# Designing a nanobody against a HicB family antitoxin

The target was a type II toxin-antitoxin system HicB family antitoxin from Mesorhizobium.

Target sequence: MAAERGSLICHGFRTAIDEEGMRATRYVPLINGHTGSWRVWFPDVPSFVAVGPTAADALRDAFGAVADRLDYCEAEDLPAPDPRTIDELLDDPEVKVHLSVGAKLVEM

Starting nanobody, numbered sequentially along the chain: QVQLQESGGGLVQAGGSLRLSCAASGSIGPIYQMGWYRQAPGKQRELVAHSFDDGSTEYADSVKGRFTISRDNAKNTVYLQMNSLKPEDTAVYYCNAAIERTPTIYYAYWGQGTQVTVSS

Every structure and every change in binding described here was computed, not measured.

Round 1. In the presence of F52I/A108H, predicted binding to the target appeared enhanced. The starting nanobody could not be placed on the target with confidence, but this variant could. In the binder's CDR3 loop, the new H108 formed a backbone-to-backbone hydrogen bond with target S47 and rested against target S47 and F48. In CDR2, I52 only grazed target R39. Histidine offers a neighbouring aromatic ring more surface than alanine does, which may have helped seat the loop, although the mutations came together and neither can take the credit alone. The double mutant became the baseline.

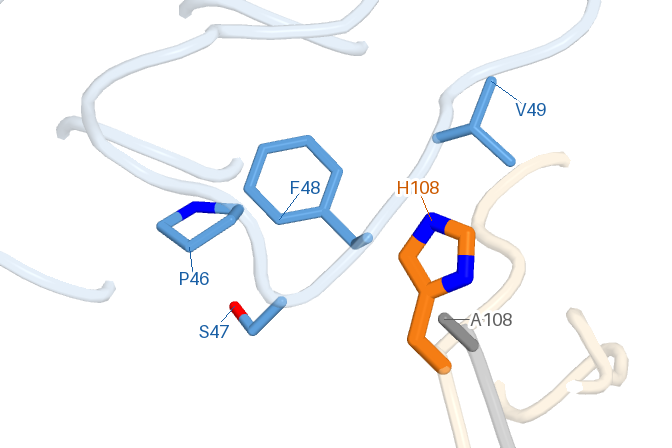
A108H beside target S47 and F48, with the old side chain in gray, the new one in orange and the target's residues in blue. Only one of the repeated predictions is pictured each time, with dashes for its possible hydrogen bonds; the discussion ignores those that don't recur across predictions.

Round 2. Once I52D/H108A was introduced, the nanobody became a far weaker binder in the prediction. It no longer had a reliable placement on the target. Alanine removed the ring that had lain against target S47 and F48, and aspartate put a negative charge where I52 had brushed target R39. An acid near an arginine might seem a natural match, but any attraction was evidently too little to hold this variant in place. Both mutations were dropped.

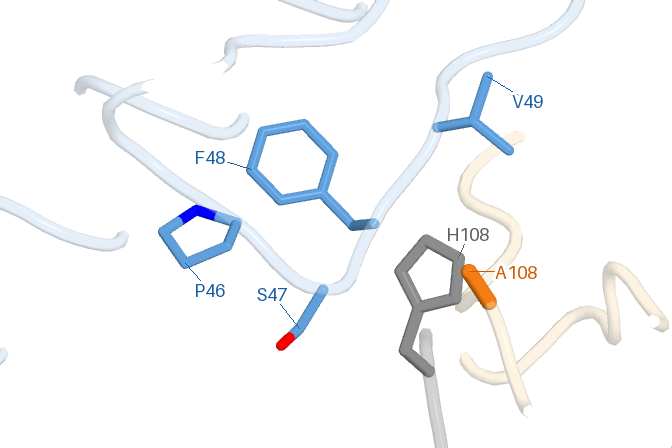
H108A, shown with target P46, S47, F48 and V49.

Round 3. The D54G/A98P variant was predicted to associate with the target much less readily than the baseline. Binder D54 had been hydrogen bonded to target H34, and binder A98 had lightly touched target V49. After the change, no convincing bound arrangement emerged. Glycine has no side chain to offer the histidine, and proline restricts the backbone at the base of CDR3, so either could have been responsible. The baseline stayed as it was.

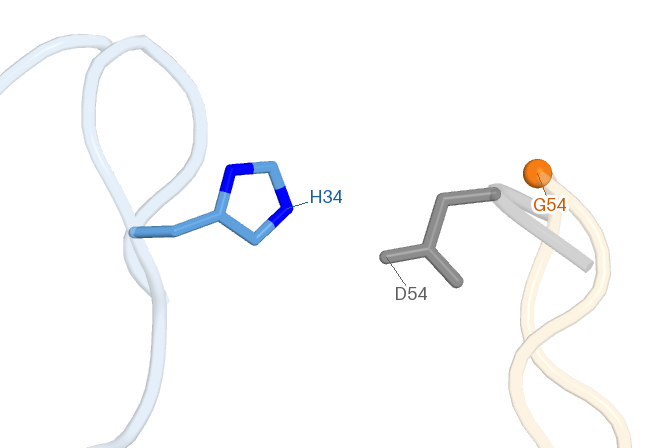
D54G near target H34, with the variant overlaid on the earlier design's pose.

Round 4. Within the binder, the T104S change greatly increased predicted affinity for the target. The contacts do not explain why. Threonine and serine at this CDR3 position both made a backbone hydrogen bond with target V51 and a hydrogen bond to target D61. Serine keeps the hydroxyl that suits an acidic partner and lacks only a methyl group, so one possibility is that an unbranched side chain let the loop settle more comfortably. T104S joined the baseline.

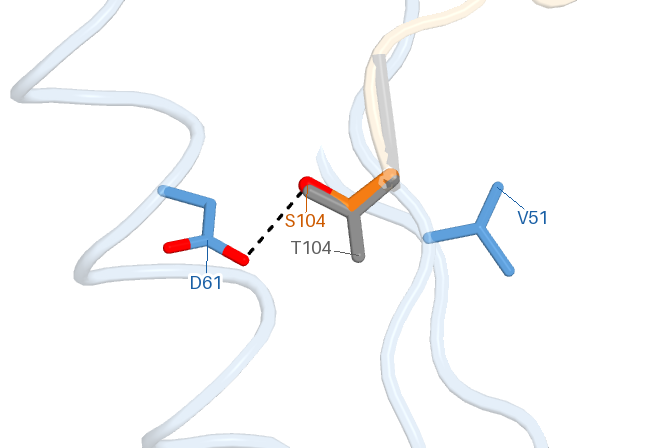
T104S alongside target V51 and D61.

Round 5. Y107W: essentially no change in predicted binding. The CDR3 tyrosine had packed against target S47 and F48, whereas tryptophan only skimmed them. A larger ring therefore bought no extra contact, and the looser fit carried no clear cost, which suggests some tolerance at this position. The baseline kept Y107.

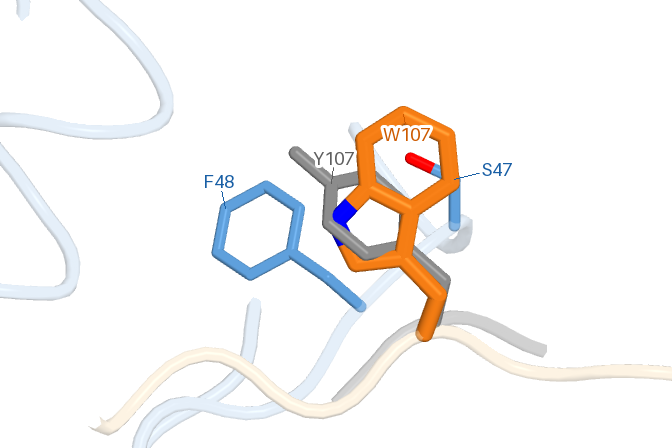
Y107W next to target S47 and F48.

Round 6. With S104W present, modelled binding appeared diminished. Tryptophan preserved the backbone hydrogen bond with target V51 but lost the hydrogen bond to target D61. Main-chain pairing can survive a drastic substitution because it uses atoms that nearly all residues share. The loss of serine's hydroxyl beside the target's carboxylate is a plausible reason for the decline, and S104 was retained.

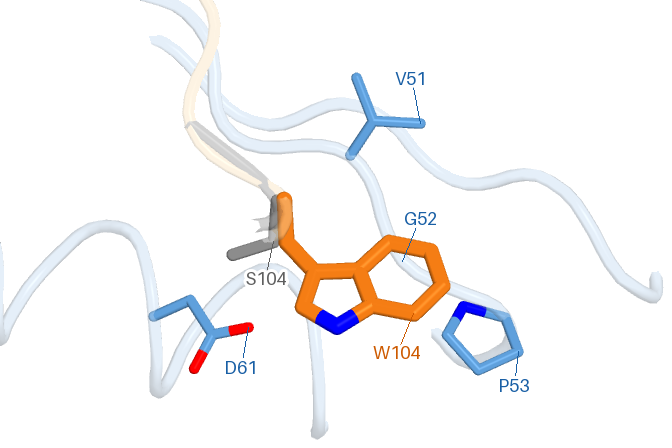
S104W with target V51, G52, P53 and D61.

Round 7. Once D54P/Y106R was in place, the nanobody was expected to bind far more weakly. In the baseline, binder D54 hydrogen bonded to target H34, while Y106 in CDR3 paired its backbone with target V49 and leaned on target V51. The variant could not be positioned reliably, so its contacts are unknown. Proline removed a hydrogen-bonding side chain and constrained CDR2, and arginine brought a charge to a nonpolar patch, but this round could not separate their effects. Neither was kept.

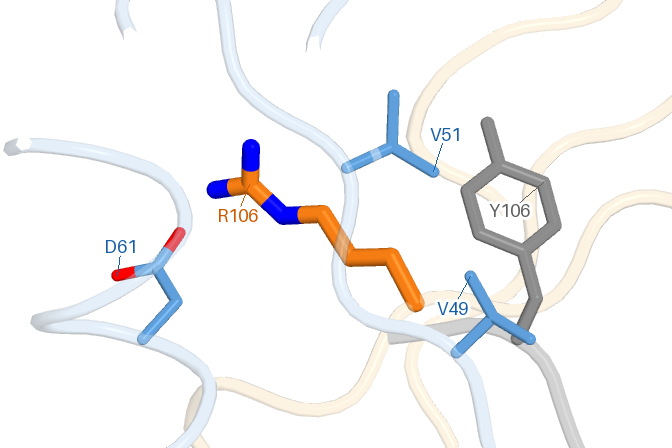
Y106R in the vicinity of target V49, V51 and D61.

Round 8. The Y32L variant was computed to associate far less readily than the baseline. Tyrosine at this CDR1 position had lain against target R39 and V51. Leucine touched both and also reached target V49, so locally little seemed amiss. The polar contacts nearby, however, were rearranged: target R39 gave up its salt bridge with binder E58 and formed one with binder D54, which lost its hydrogen bond to target H34. That reshuffle may have cost more than the new contacts returned. Y32 stayed.

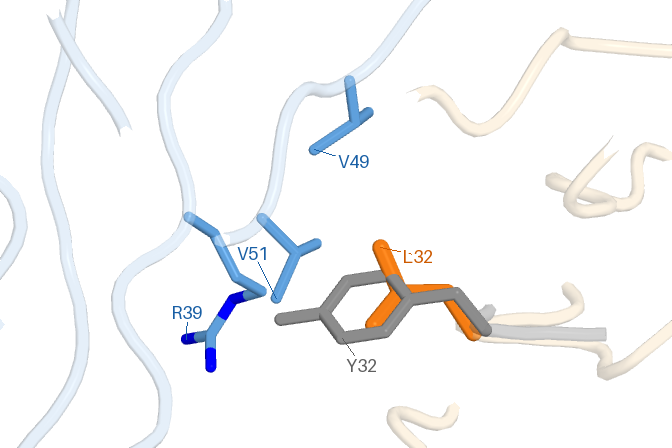
Y32L among target R39, V49 and V51.

Round 9. Within the binder, E100Q/H108P sharply decreased predicted affinity. Neither glutamate nor glutamine at CDR3 position 100 had a lasting contact with the target. P108 still touched target S47, but the backbone hydrogen bond to it was gone, as was the packing against target F48. Binder S104 picked up some packing against target D61. Proline has no backbone NH to donate, making it the likelier cause, though E100Q was never tested alone. The pair was discarded.

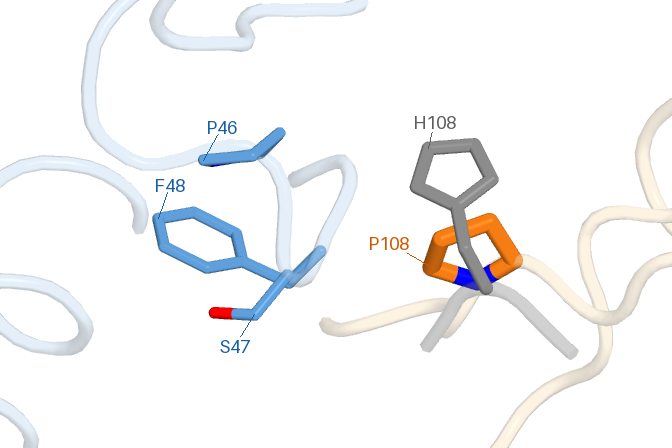
H108P beside target P46, S47 and F48.

Round 10. I52F/R101G: a much better binder, by prediction. Restoring the original phenylalanine in CDR2 turned a glancing touch on target R39 into real packing, as might be expected of a flat ring beside arginine's flat guanidinium group. Position 101 in CDR3 made no persistent contact before or after, though glycine could have changed how the loop bends. Elsewhere, the binder's framework residues Y37 and L47 both came to rest against target H98. The gain cannot be assigned to either mutation alone, and both entered the baseline.

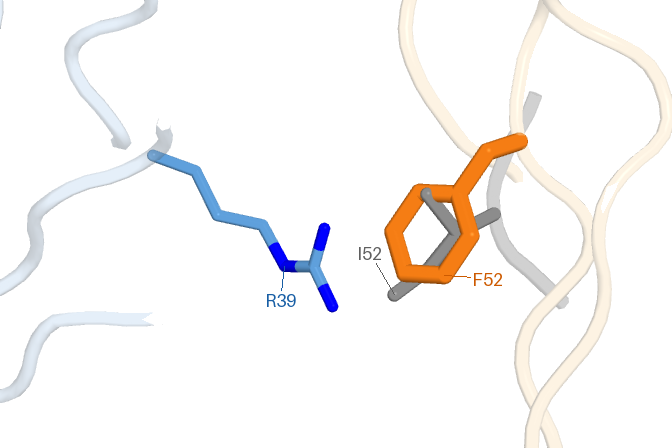
I52F, shown with target R39.

Round 11. In the presence of Y106K, predicted binding appeared largely unaffected. Lysine kept the backbone hydrogen bond with target V49 and packed against target V49 as well as V51, while neighbouring binder I105 lost contact with target A65. The hydrocarbon stretch of lysine may have stood in for the tyrosine ring over these valines. With no clear gain, the baseline kept Y106.

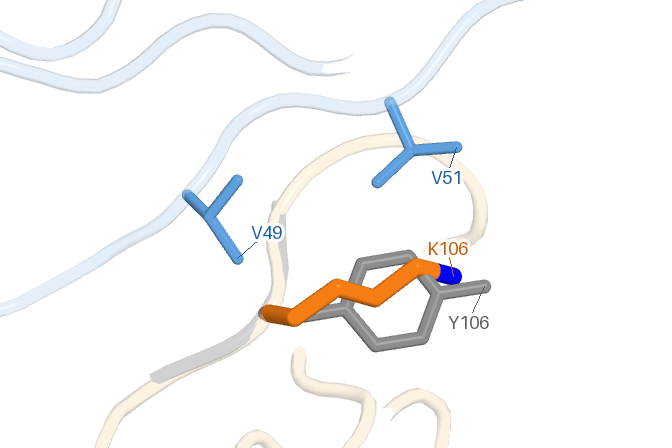
Y106K next to target V49 and V51.

Round 12. Once Y32F/Y106L was introduced, the nanobody became a much weaker predicted binder. In the current baseline, binder Y32 hydrogen bonded to target R39 besides packing against it and target V51, and binder Y106 lay along target V49 and V51. The variant had no dependable bound structure. Phenylalanine lacks tyrosine's hydroxyl, and leucine replaces a flat ring with a shorter, branched group, so either or both might have unsettled this shared patch. Neither was carried forward.

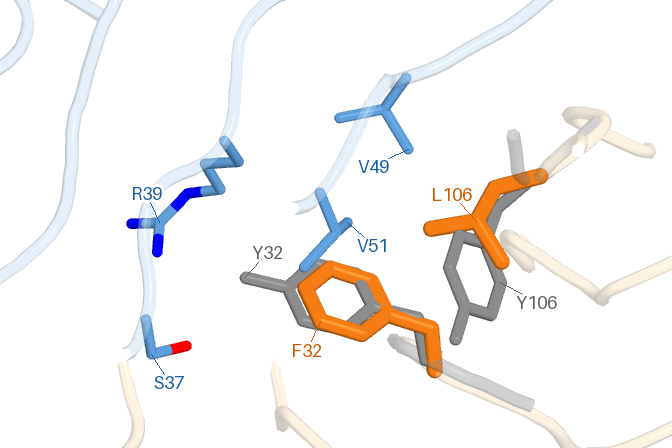
Y32F/Y106L overlaid on the earlier design's pose, with target S37, R39, V49 and V51.

Round 13. The Y32I/H108S variant was predicted to associate about as readily as the baseline. I32 kept the packing against target R39 and V51 without the hydrogen bond, and binder E58 lost its salt bridge to that arginine. S108 held its backbone bond and packing with target S47 but no longer reached target F48. Meanwhile, binder Y37 and L47 shifted from target H98 to target E94, with Y37 forming a hydrogen bond there. These new framework contacts may have offset the losses. The baseline was unchanged.

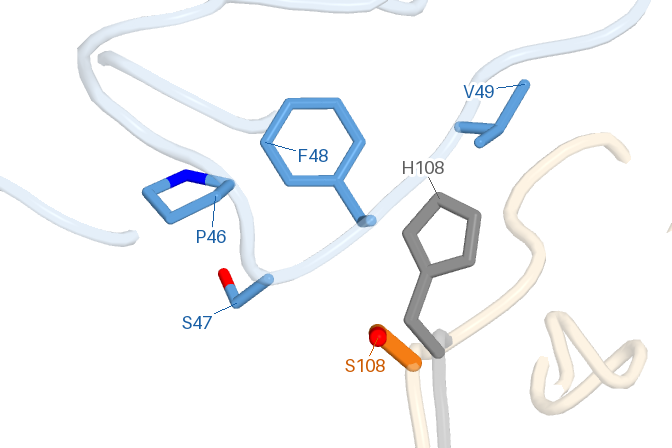
H108S with target P46, S47, F48 and V49.

Round 14. Within the binder, the Y32W/S104V change greatly reduced computed affinity. No trustworthy placement on the target remained. Valine has no hydroxyl to reproduce the hydrogen bond from binder S104 to target D61, and tryptophan may have been too bulky for the spot that tyrosine occupied against target R39 and V51. Their shares of the loss are unknown, and both were set aside.

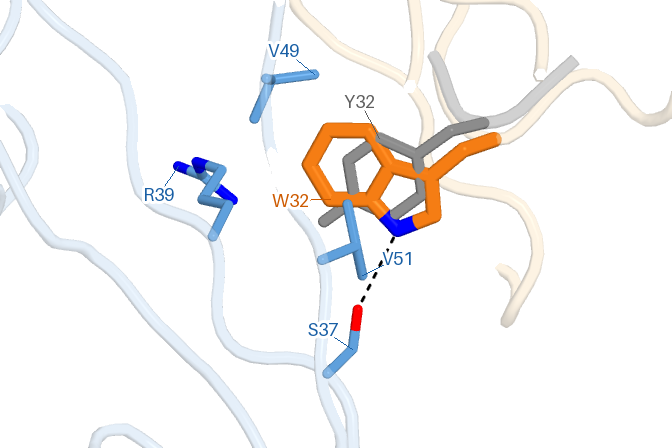
Y32W near target S37, R39, V49 and V51.

Round 15. Y106R on its own: a worse binder, according to the prediction. Like lysine, arginine kept the backbone bond with target V49 and added packing against it to the existing contact with target V51. Farther away, binder L47 lost its contact with target H98. Positive charge alone is an unlikely cause, since lysine was tolerated. The local contacts do not distinguish the two, but arginine's broader tip may have nudged the whole binder. Y106 remained.

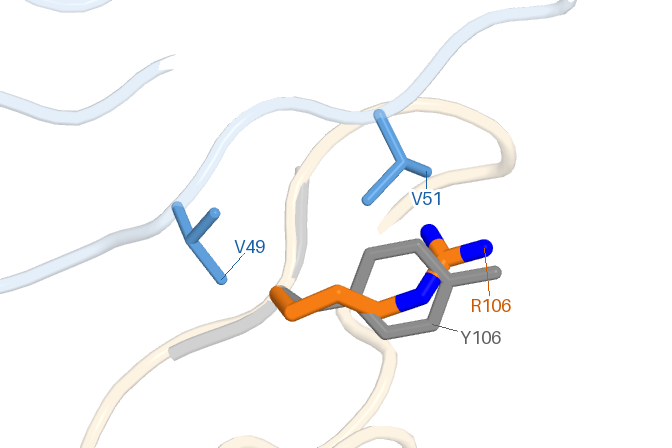
Y106R alongside target V49 and V51.

Round 16. With Y32R/H108M present, modelled binding appeared reduced. R32 still touched target V51 and found a hydrogen bond to target S37, but it lost tyrosine's contacts with target R39, perhaps because like charges repel. M108 kept histidine's contacts with target S47 and F48 and extended to target V49, and binder E58 gained a hydrogen bond to target N32. The lost contacts point toward position 32, though the pairing leaves that uncertain. Neither mutation was adopted.

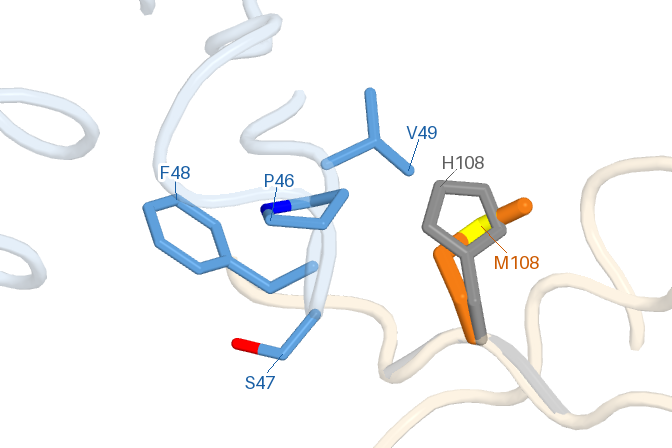
H108M beside target P46, S47, F48 and V49.

The best design overall was the one from round 10, which had a confidently modelled interface and was predicted to bind far better than the starting nanobody. It carried R101G/T104S/A108H, with position 52 back at its original phenylalanine.

Final sequence: QVQLQESGGGLVQAGGSLRLSCAASGSIGPIYQMGWYRQAPGKQRELVAHSFDDGSTEYADSVKGRFTISRDNAKNTVYLQMNSLKPEDTAVYYCNAAIEGTPSIYYHYWGQGTQVTVSS

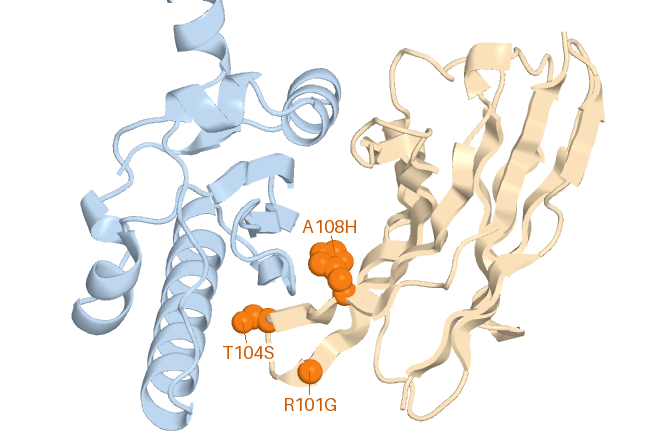
The whole final complex, with the target in pale blue, the binder in pale orange and the side chains that differ from the start as orange spheres.

The predictions favored a binder whose CDR3 ran alongside the target's strand, with the backbones of S104, Y106 and H108 bonding to target V51, V49 and S47, respectively. Between them, the binder's hydrophobic I105 nestled against target F48, A50, D61 and A65, and its aromatic Y107 met target F48. Position 104 did best as serine, a small residue with a hydroxyl for target D61. Position 106 accepted tyrosine or lysine, and 107 tyrosine or tryptophan. Histidine served well at 108, with serine matching it when paired with Y32I.

Around target R39, the favored arrangement had the binder's aromatic Y32 and F52 against the arginine and its acidic E58 forming a salt bridge, leaving binder D54 to hydrogen bond with target H34. The framework's Y37 and L47 added aromatic and aliphatic packing against target H98.

As single changes to the binder, the predictions disfavored leucine at 32, threonine or tryptophan at 104, and arginine at 106. Every variant that replaced binder D54 or put a proline at 54, 98 or 108 also fared much worse, so those changes look best avoided, although each was seen only alongside another mutation.